# Design notebook: an antibody Fv against acylphosphatase

The target is acylphosphatase from *Leptospirillum ferrooxidans*.

Target sequence: MMSETPSGRPHFPTTAVTESIIVSGHVHGVGYRAFVLSHALRLGLWGKVRNQEDKTVLVVVSGLPDAIDQLVLELQKGPFGSRVDCVLRTSLGVAGEQSGPFVIDRDL

Starting binder, an antibody Fv with a heavy chain (HC) and a light chain (LC), each numbered sequentially from its own first residue: VH: EVQLVESGGGLVQPKGSLKLSCATSGFTFSEYDMHWVRQAPGKDLEWVARIQDESEDYATYYAASVKDRITISRDDSQSMLYLEMNSLRSEDTAMYYCVRLAEPASPSLLGFWGQGTTLTVSS VL: EIQMTQTTSSLSASLGDRVTISCRASQDVMLLLNWYQQQPDGAVKLLIYYAKWLQSGVPSRFSGSGSGTDYSLTITNLEQEDIATYFCQQGFSDTSTFGGGTKLEIK

Structure prediction before any mutation:
Amino acid sequence: MMSETPSGRPHFPTTAVTESIIVSGHVHGVGYRAFVLSHALRLGLWGKVRNQEDKTVLVVVSGLPDAIDQLVLELQKGPFGSRVDCVLRTSLGVAGEQSGPFVIDRDL
Amino acid sequence: EVQLVESGGGLVQPKGSLKLSCATSGFTFSEYDMHWVRQAPGKDLEWVARIQDESEDYATYYAASVKDRITISRDDSQSMLYLEMNSLRSEDTAMYYCVRLAEPASPSLLGFWGQGTTLTVSS
Amino acid sequence: EIQMTQTTSSLSASLGDRVTISCRASQDVMLLLNWYQQQPDGAVKLLIYYAKWLQSGVPSRFSGSGSGTDYSLTITNLEQEDIATYFCQQGFSDTSTFGGGTKLEIK
Repeated sequence: MMSETPSGRPHFPTTAVTESIIVSGHVHGVGYRAFVLSHALRLGLWGKVRNQEDKTVLVVVSGLPDAIDQLVLELQKGPFGSRVDCVLRTSLGVAGEQSGPFVIDRDL
Repeated sequence: EVQLVESGGGLVQPKGSLKLSCATSGFTFSEYDMHWVRQAPGKDLEWVARIQDESEDYATYYAASVKDRITISRDDSQSMLYLEMNSLRSEDTAMYYCVRLAEPASPSLLGFWGQGTTLTVSS
Repeated sequence: EIQMTQTTSSLSASLGDRVTISCRASQDVMLLLNWYQQQPDGAVKLLIYYAKWLQSGVPSRFSGSGSGTDYSLTITNLEQEDIATYFCQQGFSDTSTFGGGTKLEIK
């Protein structure tokens, strides 16, 4: 990362952003949502994860871009027993303030 | 309002069988994993079993201390949770709590507890 | 199964004190560590979830911290109503487990 600020270090803290992430493959019935939750909590991310009717998993996640990138590396690996075919990311812009932890959502 | 009402406890002889029930209301039962937790008199809380919702194919899990003697089940159409216990032993004497998750599918986050029903195993 | 250890089984403190209750897991539970309060009458309620988040309606004098295998519950400005037994519980494994509990008494 190149610094453009001469004060000895970058002064541009990364702004939290939100991404919508769709995971496809064999990702239902294998503990995928709990796997996502654990890693999101570890990485200081907030948002939600849910199973979708089309057998994908939807992750709506907010936090620092580098932390979201680290989450995606875990999403591509998945928990034991899963098979991850695709991780599709869509940027949703600047995140709002965190109001609670990452959660598993109920929308089945 | 969320309600969890356990029933079916009582006095049972060793090696007997009993089926506990939990009638639920005030929430969409089919969306929640459900749990049983017990506590022997003067002892610690002990997690007993859970049954997941349809999205996880109603998977069941049991504490090692009760595996193979206990069956957790649910009837989503009646909003009922059950615990069938066989080959009862004195150490199964406890208050049994029906427990719902705080949020659907949260990993064993035990948010709502019933009043409990007492099972006493004596000879 | 994951063993949860609360080494202090009983704790006495004065009103207004700060107390800390410890919980250790036999393996990393990935912040899926919850705290429960059991009243003398047996009623149980969730206090803290995912290590540090307060359940709705829980006073802010309760707080949680920790990660990995080591977690703690802190109660500041102790009040009479805090006489209870406190249990940690891991939700990480498919088979959940509780700690042995810490009974808090006000002297």

Every structure and every outcome below is computed by a model; none has been measured in an experiment.

## 1. LC phenylalanine 92 to threonine

Predicted status of the swap LC phenylalanine 92 to threonine: affinity greatly diminished versus the parent sequence. Phe92 sits in CDR-L3, where it only grazes target Ser38. Thr92 makes no lasting contact with the target. Two hydrogen bonds appear elsewhere, from HC Ser55 to target Asp107 and from the HC Glu56 side chain to the backbone of target Gly29, yet they do not make up the loss. Threonine is smaller and more polar than phenylalanine, which may leave this part of the interface poorly filled. The lost contact is so slight that it probably explains only part of the drop. The parent sequence stays as it is.

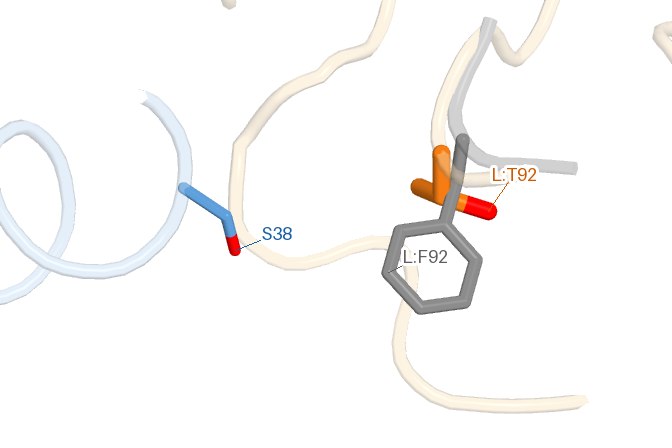
LC phenylalanine 92 to threonine beside target Ser38, with the old side chain in gray, the new one in orange and the target residue in blue. Only one of the repeated predictions is pictured each time, with dashes for its possible hydrogen bonds; some don't hold up in repeat predictions, and the text doesn't count them.

## 2. HC threonine 28 to tyrosine

The swap HC threonine 28 to tyrosine is predicted to leave affinity about intact. Thr28 lies in CDR-H1 and has no lasting contact with the target. Tyr28 is much larger and reaches far enough to brush target Arg106, but no more than that. The likely reading is that so light a touch adds little, while the extra bulk does no visible harm at this edge of the interface. A tie is not enough to replace the parent sequence, so Thr28 remains.

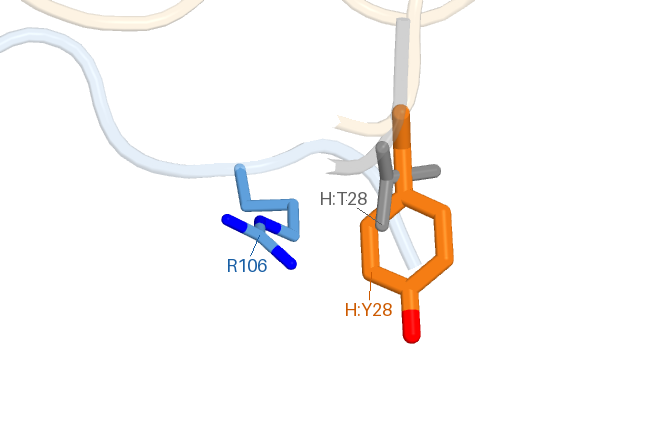
HC threonine 28 to tyrosine, drawn with target Arg106.

## 3. HC proline 104 to asparagine

Introduced into this binder, HC proline 104 to asparagine is a predicted setback for binding. Pro104 belongs to CDR-H3 and rests against target Arg106. Asn104 spreads itself thinly, with weak touches to target Val103, Ile104, Asp105 and Arg106. Nearby, the backbone of HC Ala105 gains a hydrogen bond to target Arg106, and LC Leu32 now packs against target Ser38. Against these gains, HC Pro107 loses its packing on target Leu37. Trading a nonpolar side chain for a polar one may weaken the packing of this loop, and the gains elsewhere do not compensate. The parent sequence keeps Pro104.

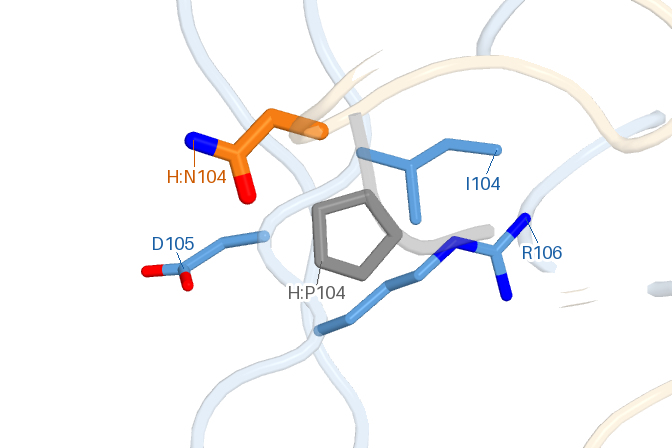
HC proline 104 to asparagine near target Ile104, Asp105 and Arg106, with the old binder laid onto the new pose.

## 4. LC leucine 31 to glycine

Seemingly, the affinity predicted for the LC leucine 31 to glycine variant is higher than that of the parent sequence. Leu31, in CDR-L1, packs against target Leu41; Gly31 has no side chain and keeps only a faint touch there. The gains lie elsewhere. The HC Glu56 side chain now hydrogen-bonds to the backbone of target Val30 and Gly31, and LC Met30 packs against target His39. Removing the leucine's bulk may let the neighboring contacts settle better, and that appears to outweigh the packing given up. This swap is carried forward: the parent sequence now has Gly31 in the LC.

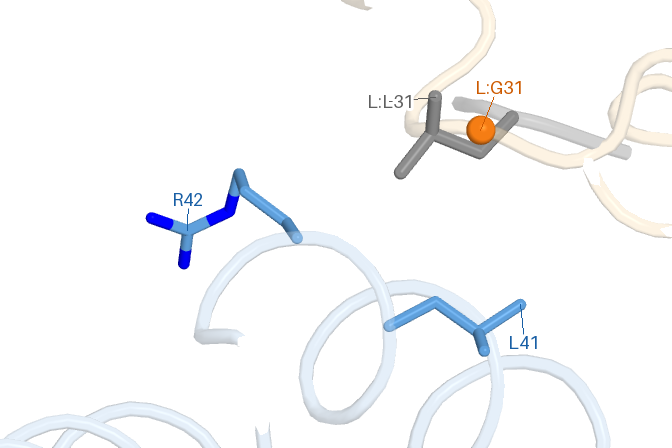
LC leucine 31 to glycine, with target Leu41 and Arg42 drawn.

## 5. LC tryptophan 53 to leucine

Computationally, the binder carrying LC tryptophan 53 to leucine binds very unfavorably compared with the parent sequence. Trp53 sits in CDR-L2 and covers target Gln98, Gly100 and Pro101, a stretch of loop. With Leu53 the model no longer settles on a trustworthy arrangement of the complex, so no new contacts can be described. Leucine is nonpolar too, but considerably smaller than tryptophan, and it probably cannot cover the same surface. The parent sequence retains Trp53.

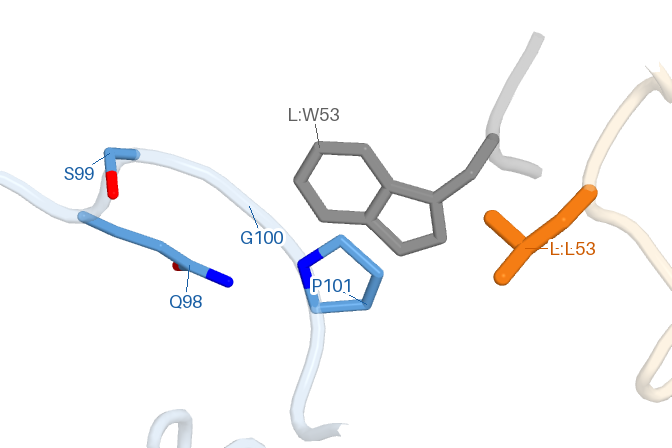
LC tryptophan 53 to leucine, shown with target Gln98, Ser99, Gly100 and Pro101.

## 6. LC tyrosine 50 to isoleucine

Predicted status of the swap LC tyrosine 50 to isoleucine: affinity far below that of the parent sequence. Tyr50, in CDR-L2, packs against target Leu37, Leu41 and Pro101, so it touches both a helix and a loop of the target. The pose modelled with Ile50 is too uncertain to read contacts from. Isoleucine suits a nonpolar surface, but it lacks both the aromatic ring and the hydroxyl of tyrosine; losing them together may be what costs the design. Tyr50 stays in the parent sequence.

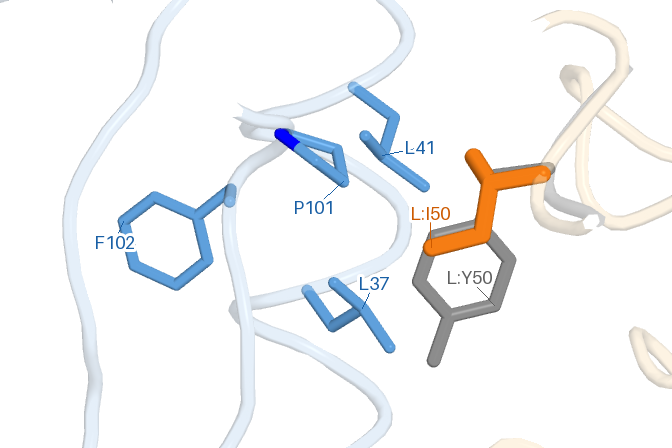
LC tyrosine 50 to isoleucine, with target Leu37, Leu41, Pro101 and Phe102 drawn.

## 7. LC tryptophan 53 to phenylalanine

The swap LC tryptophan 53 to phenylalanine seems to diminish predicted affinity severely. In the parent sequence, Trp53 packs against target Gln98, Gly100 and Pro101. Phenylalanine preserves the aromatic and nonpolar character, yet the model gives no dependable placement for the complex and thus no reliable contacts for Phe53. Since an aromatic ring is still present, the smaller size of phenylalanine is the more plausible reason: it offers less surface to lay over the target loop. The parent sequence is unchanged.

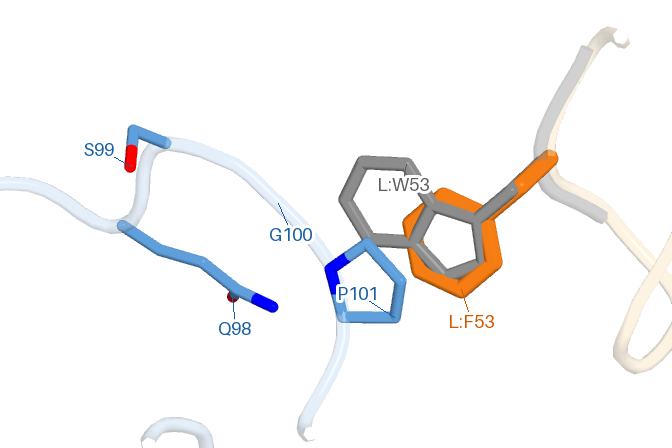
LC tryptophan 53 to phenylalanine, set against target Gln98, Ser99, Gly100 and Pro101.

## 8. HC glutamate 56 to threonine

Introduced into this binder, HC glutamate 56 to threonine is a severe setback for predicted binding. Glu56, in CDR-H2, does two jobs in the parent sequence: it forms a salt bridge with target Arg33, and its side chain hydrogen-bonds to the backbone of target Val30 and Gly31. The model finds no reliable pose with Thr56. Threonine is polar but uncharged, so it cannot form the salt bridge with the arginine, which is a likely part of the loss. Glu56 remains in the parent sequence.

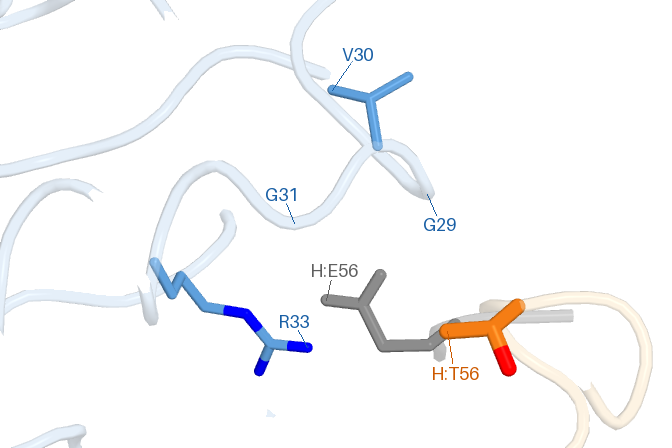
HC glutamate 56 to threonine, near target Gly29, Val30, Gly31 and Arg33.

## 9. LC leucine 32 to histidine

Seemingly, the affinity predicted for the LC leucine 32 to histidine variant is lower than that of the parent sequence. Leu32, in CDR-L1, packs against target Leu37, Ser38 and Leu41. His32 still packs against all three and adds a hydrogen bond to target Ser38, while LC Trp53 gains packing on target Ser99. The one listed loss is the hydrogen bond from HC Glu56 to the backbone of target Val30. A polar ring may suit the two target leucines less well than leucine does, and the added hydrogen bond does not offset the cost. Leu32 is kept.

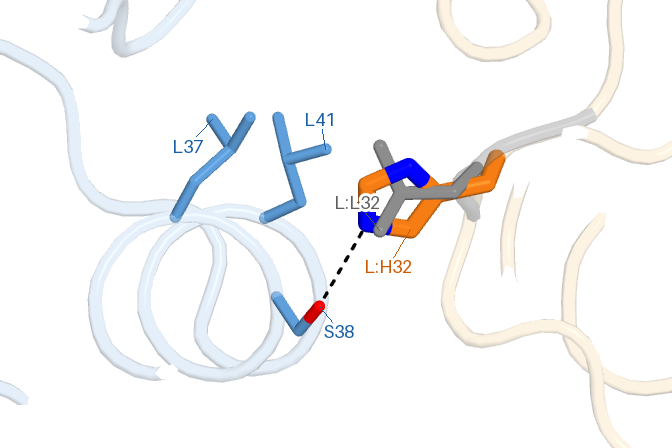
LC leucine 32 to histidine, facing target Leu37, Ser38 and Leu41.

## 10. LC tyrosine 49 to asparagine

Computationally, the binder carrying LC tyrosine 49 to asparagine binds far less favorably than the parent sequence. Tyr49 is a framework residue, outside the CDR loops, but it still packs against target Pro101. With Asn49 the predicted complex is not defined well enough to assign contacts. Asparagine is small and polar and has no ring, so it is probably a poor replacement for an aromatic side chain resting on a proline. The parent sequence holds on to Tyr49.

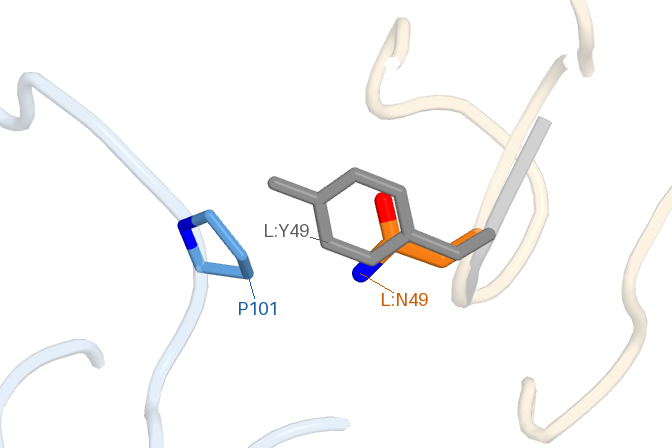
LC tyrosine 49 to asparagine, with target Pro101 drawn.

## 11. LC phenylalanine 92 to aspartate

Predicted status of the swap LC phenylalanine 92 to aspartate: affinity sharply diminished versus the parent sequence. In the current parent sequence, Phe92 of CDR-L3 packs against target Ser38. No confident complex is predicted with Asp92, which leaves its contacts unknown. Aspartate is smaller than phenylalanine and carries a negative charge, so it cannot supply the same nonpolar packing, and that is a reasonable explanation for the loss. Phe92 stays.

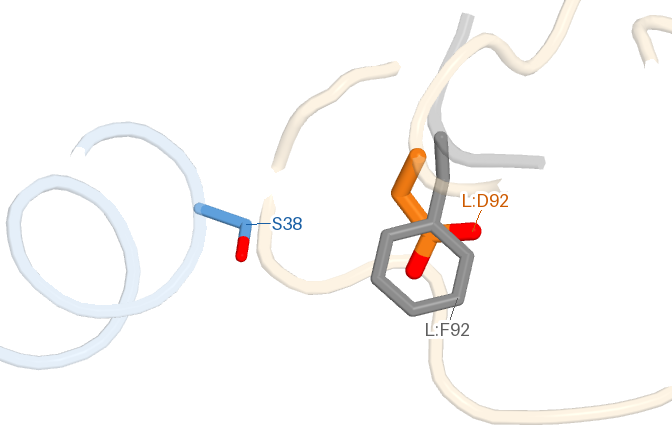
LC phenylalanine 92 to aspartate, beside target Ser38.

## 12. HC proline 107 to isoleucine

The swap HC proline 107 to isoleucine seems to diminish predicted affinity strongly. Pro107, in CDR-H3, packs against target Leu37. Ile107 actually touches more of the target, packing against Ala34, Leu37 and Ile104. At the same time, the HC Glu56 side chain loses its hydrogen bonds to the backbone of target Val30 and Gly31. The bulkier isoleucine may shift the binder enough to cost those bonds, but the contacts alone do not fully explain so large a drop. The parent sequence keeps Pro107.

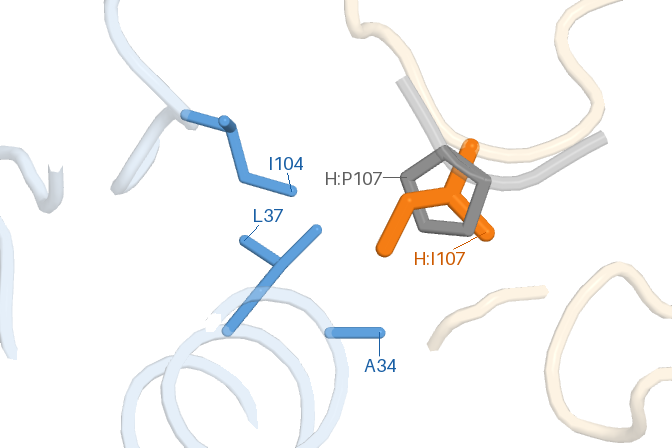
HC proline 107 to isoleucine, with target Ala34, Leu37 and Ile104 drawn.

## 13. LC tyrosine 49 to phenylalanine

Introduced into this binder, LC tyrosine 49 to phenylalanine is a neutral change for predicted binding. Tyr49 packs against target Pro101 from the framework, and Phe49 does the same. The two side chains differ only by a hydroxyl group, so the ring probably does the useful work here, and the hydroxyl seems dispensable. With no gain to carry forward, the parent sequence retains Tyr49.

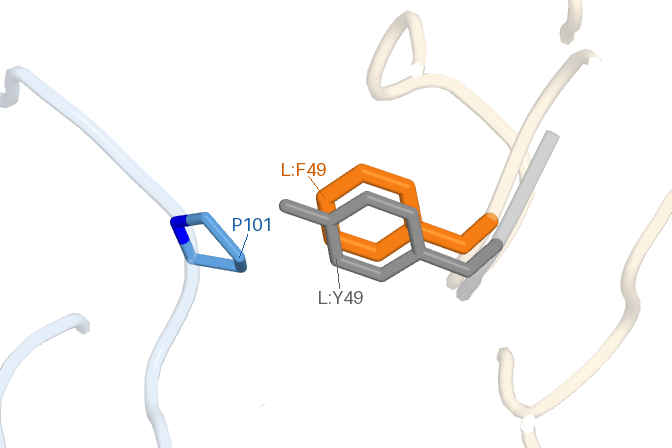
LC tyrosine 49 to phenylalanine, against target Pro101.

## 14. HC glutamate 56 to leucine

Seemingly, the affinity predicted for the HC glutamate 56 to leucine variant is far lower than that of the parent sequence. Glu56 holds target Arg33 through a salt bridge and hydrogen-bonds to the backbone of target Val30 and Gly31. Leu56 yields no pose firm enough to interpret. Leucine is close to glutamate in size but has neither charge nor hydrogen-bonding groups in its side chain, so it can replace none of these interactions. That loss probably accounts for much of the result. The parent sequence is not altered.

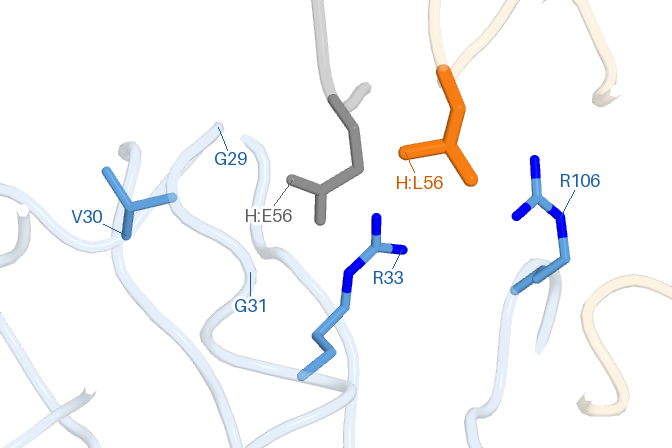
HC glutamate 56 to leucine, among target Gly29, Val30, Gly31, Arg33 and Arg106.

## 15. LC tyrosine 50 to serine

Computationally, the binder carrying LC tyrosine 50 to serine binds much less favorably than the parent sequence. Tyr50 packs against target Leu37, Leu41 and Pro101. Once Ser50 replaces it, the model offers no trustworthy interface to inspect. Serine keeps a hydroxyl group but loses the entire ring, and so small a side chain likely leaves the nonpolar target surface uncovered. Tyr50 is retained.

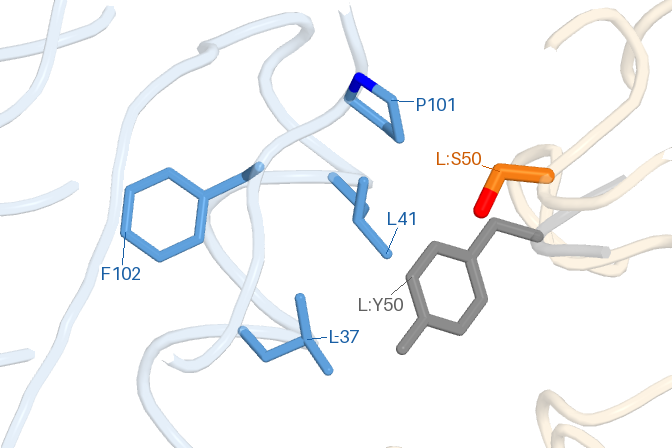
LC tyrosine 50 to serine, with target Leu37, Leu41, Pro101 and Phe102 drawn.

## 16. LC tyrosine 50 to phenylalanine

Predicted status of the swap LC tyrosine 50 to phenylalanine: affinity diminished versus the parent sequence. Phe50 packs against the same target residues as Tyr50, namely Leu37, Leu41 and Pro101. The only chemical difference is the missing hydroxyl, which suggests that this group matters at position 50. The contacts do not show what it does, so the reason remains open. The parent sequence keeps its tyrosine.

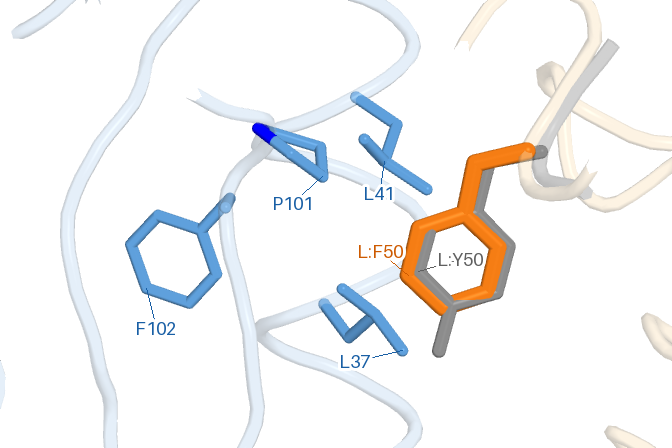
LC tyrosine 50 to phenylalanine, near target Leu37, Leu41, Pro101 and Phe102.

## 17. LC tryptophan 53 to tyrosine

The swap LC tryptophan 53 to tyrosine seems to diminish predicted affinity drastically. Trp53 packs against target Gln98, Gly100 and Pro101, whereas Tyr53 leaves the model without a confident arrangement. Tyrosine is aromatic and has a polar hydroxyl, but its single ring is smaller than tryptophan's double ring. Reduced coverage of the target loop is again the simplest inference. Trp53 stays in the parent sequence.

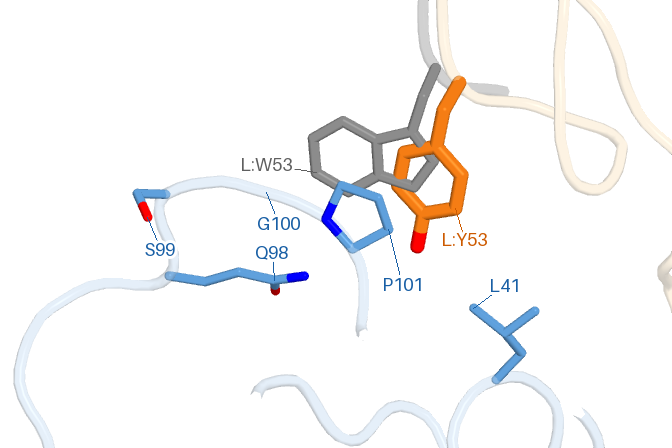
LC tryptophan 53 to tyrosine, with target Leu41, Gln98, Ser99, Gly100 and Pro101 drawn.

## 18. HC aspartate 57 to leucine

Introduced into this binder, HC aspartate 57 to leucine is an improvement for predicted binding. Asp57, in CDR-H2 next to Glu56, has only a marginal touch on target Gly29. Leu57 packs properly against that same glycine. A nonpolar side chain probably makes better use of this small, uncharged spot than a charged one does. The swap is carried forward, and the parent sequence now has Leu57 in the HC as well as Gly31 in the LC.

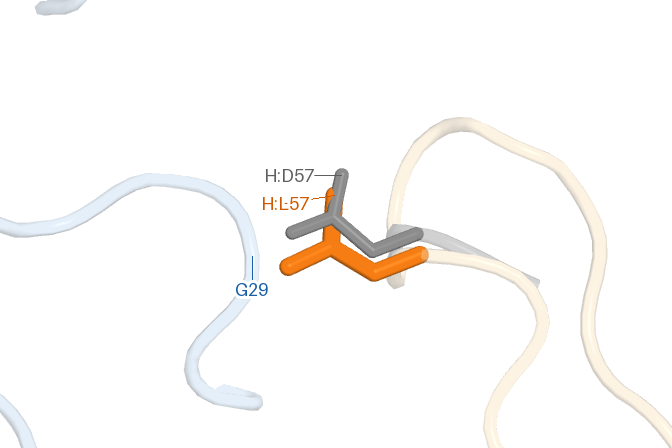
HC aspartate 57 to leucine, packed near target Gly29.

## Final sequence

The best design overall carries two swaps, LC leucine 31 to glycine and HC aspartate 57 to leucine. Its predicted affinity is far better than that of the starting binder, and its modelled interface is confident.

Final binder, HC and LC: VH: EVQLVESGGGLVQPKGSLKLSCATSGFTFSEYDMHWVRQAPGKDLEWVARIQDESELYATYYAASVKDRITISRDDSQSMLYLEMNSLRSEDTAMYYCVRLAEPASPSLLGFWGQGTTLTVSS VL: EIQMTQTTSSLSASLGDRVTISCRASQDVMGLLNWYQQQPDGAVKLLIYYAKWLQSGVPSRFSGSGSGTDYSLTITNLEQEDIATYFCQQGFSDTSTFGGGTKLEIK

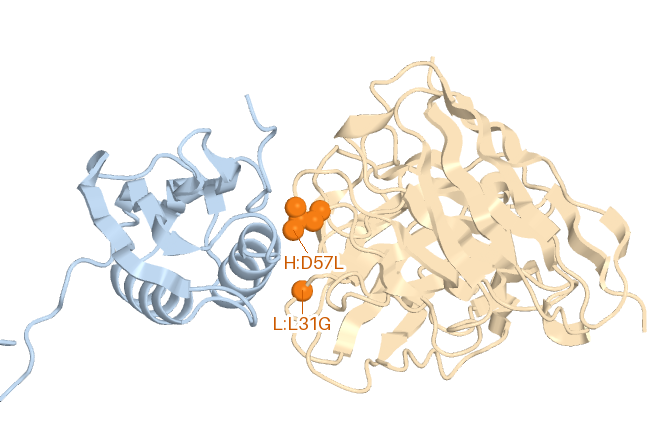
The whole final complex, with the target in pale blue, the binder in pale orange and the side chains that differ from the start as orange spheres.

## What this target wants from a binder

The predictions favor a broad nonpolar and aromatic surface from the LC, joined to one well-placed negative charge from the HC. At LC position 53 they favor tryptophan: leucine, phenylalanine and tyrosine all fall far short over the target loop at Gln98, Gly100 and Pro101. At LC position 50 they favor tyrosine, with ring and hydroxyl both appearing to count. LC position 49 needs an aromatic ring against target Pro101, and either tyrosine or phenylalanine serves.

LC position 92 favors phenylalanine over the small or charged replacements tried, and LC position 32 favors leucine over histidine beside target Leu37 and Leu41. At LC position 31, less is better: glycine outperforms leucine.

On the HC, position 56 favors glutamate, which pairs with target Arg33; neither an uncharged polar residue nor a nonpolar one replaces it. Next to it, position 57 favors leucine over aspartate against target Gly29. In CDR-H3, proline is preferred to asparagine at position 104 and to isoleucine at position 107, though the reasons are less clear. Position 28 tolerates either threonine or tyrosine.

What to avoid, on these predictions, is shrinking the LC aromatics, removing the charge at HC position 56, or judging a swap by its added contacts alone: isoleucine at HC position 107 and histidine at LC position 32 both gain contacts and still lose predicted affinity.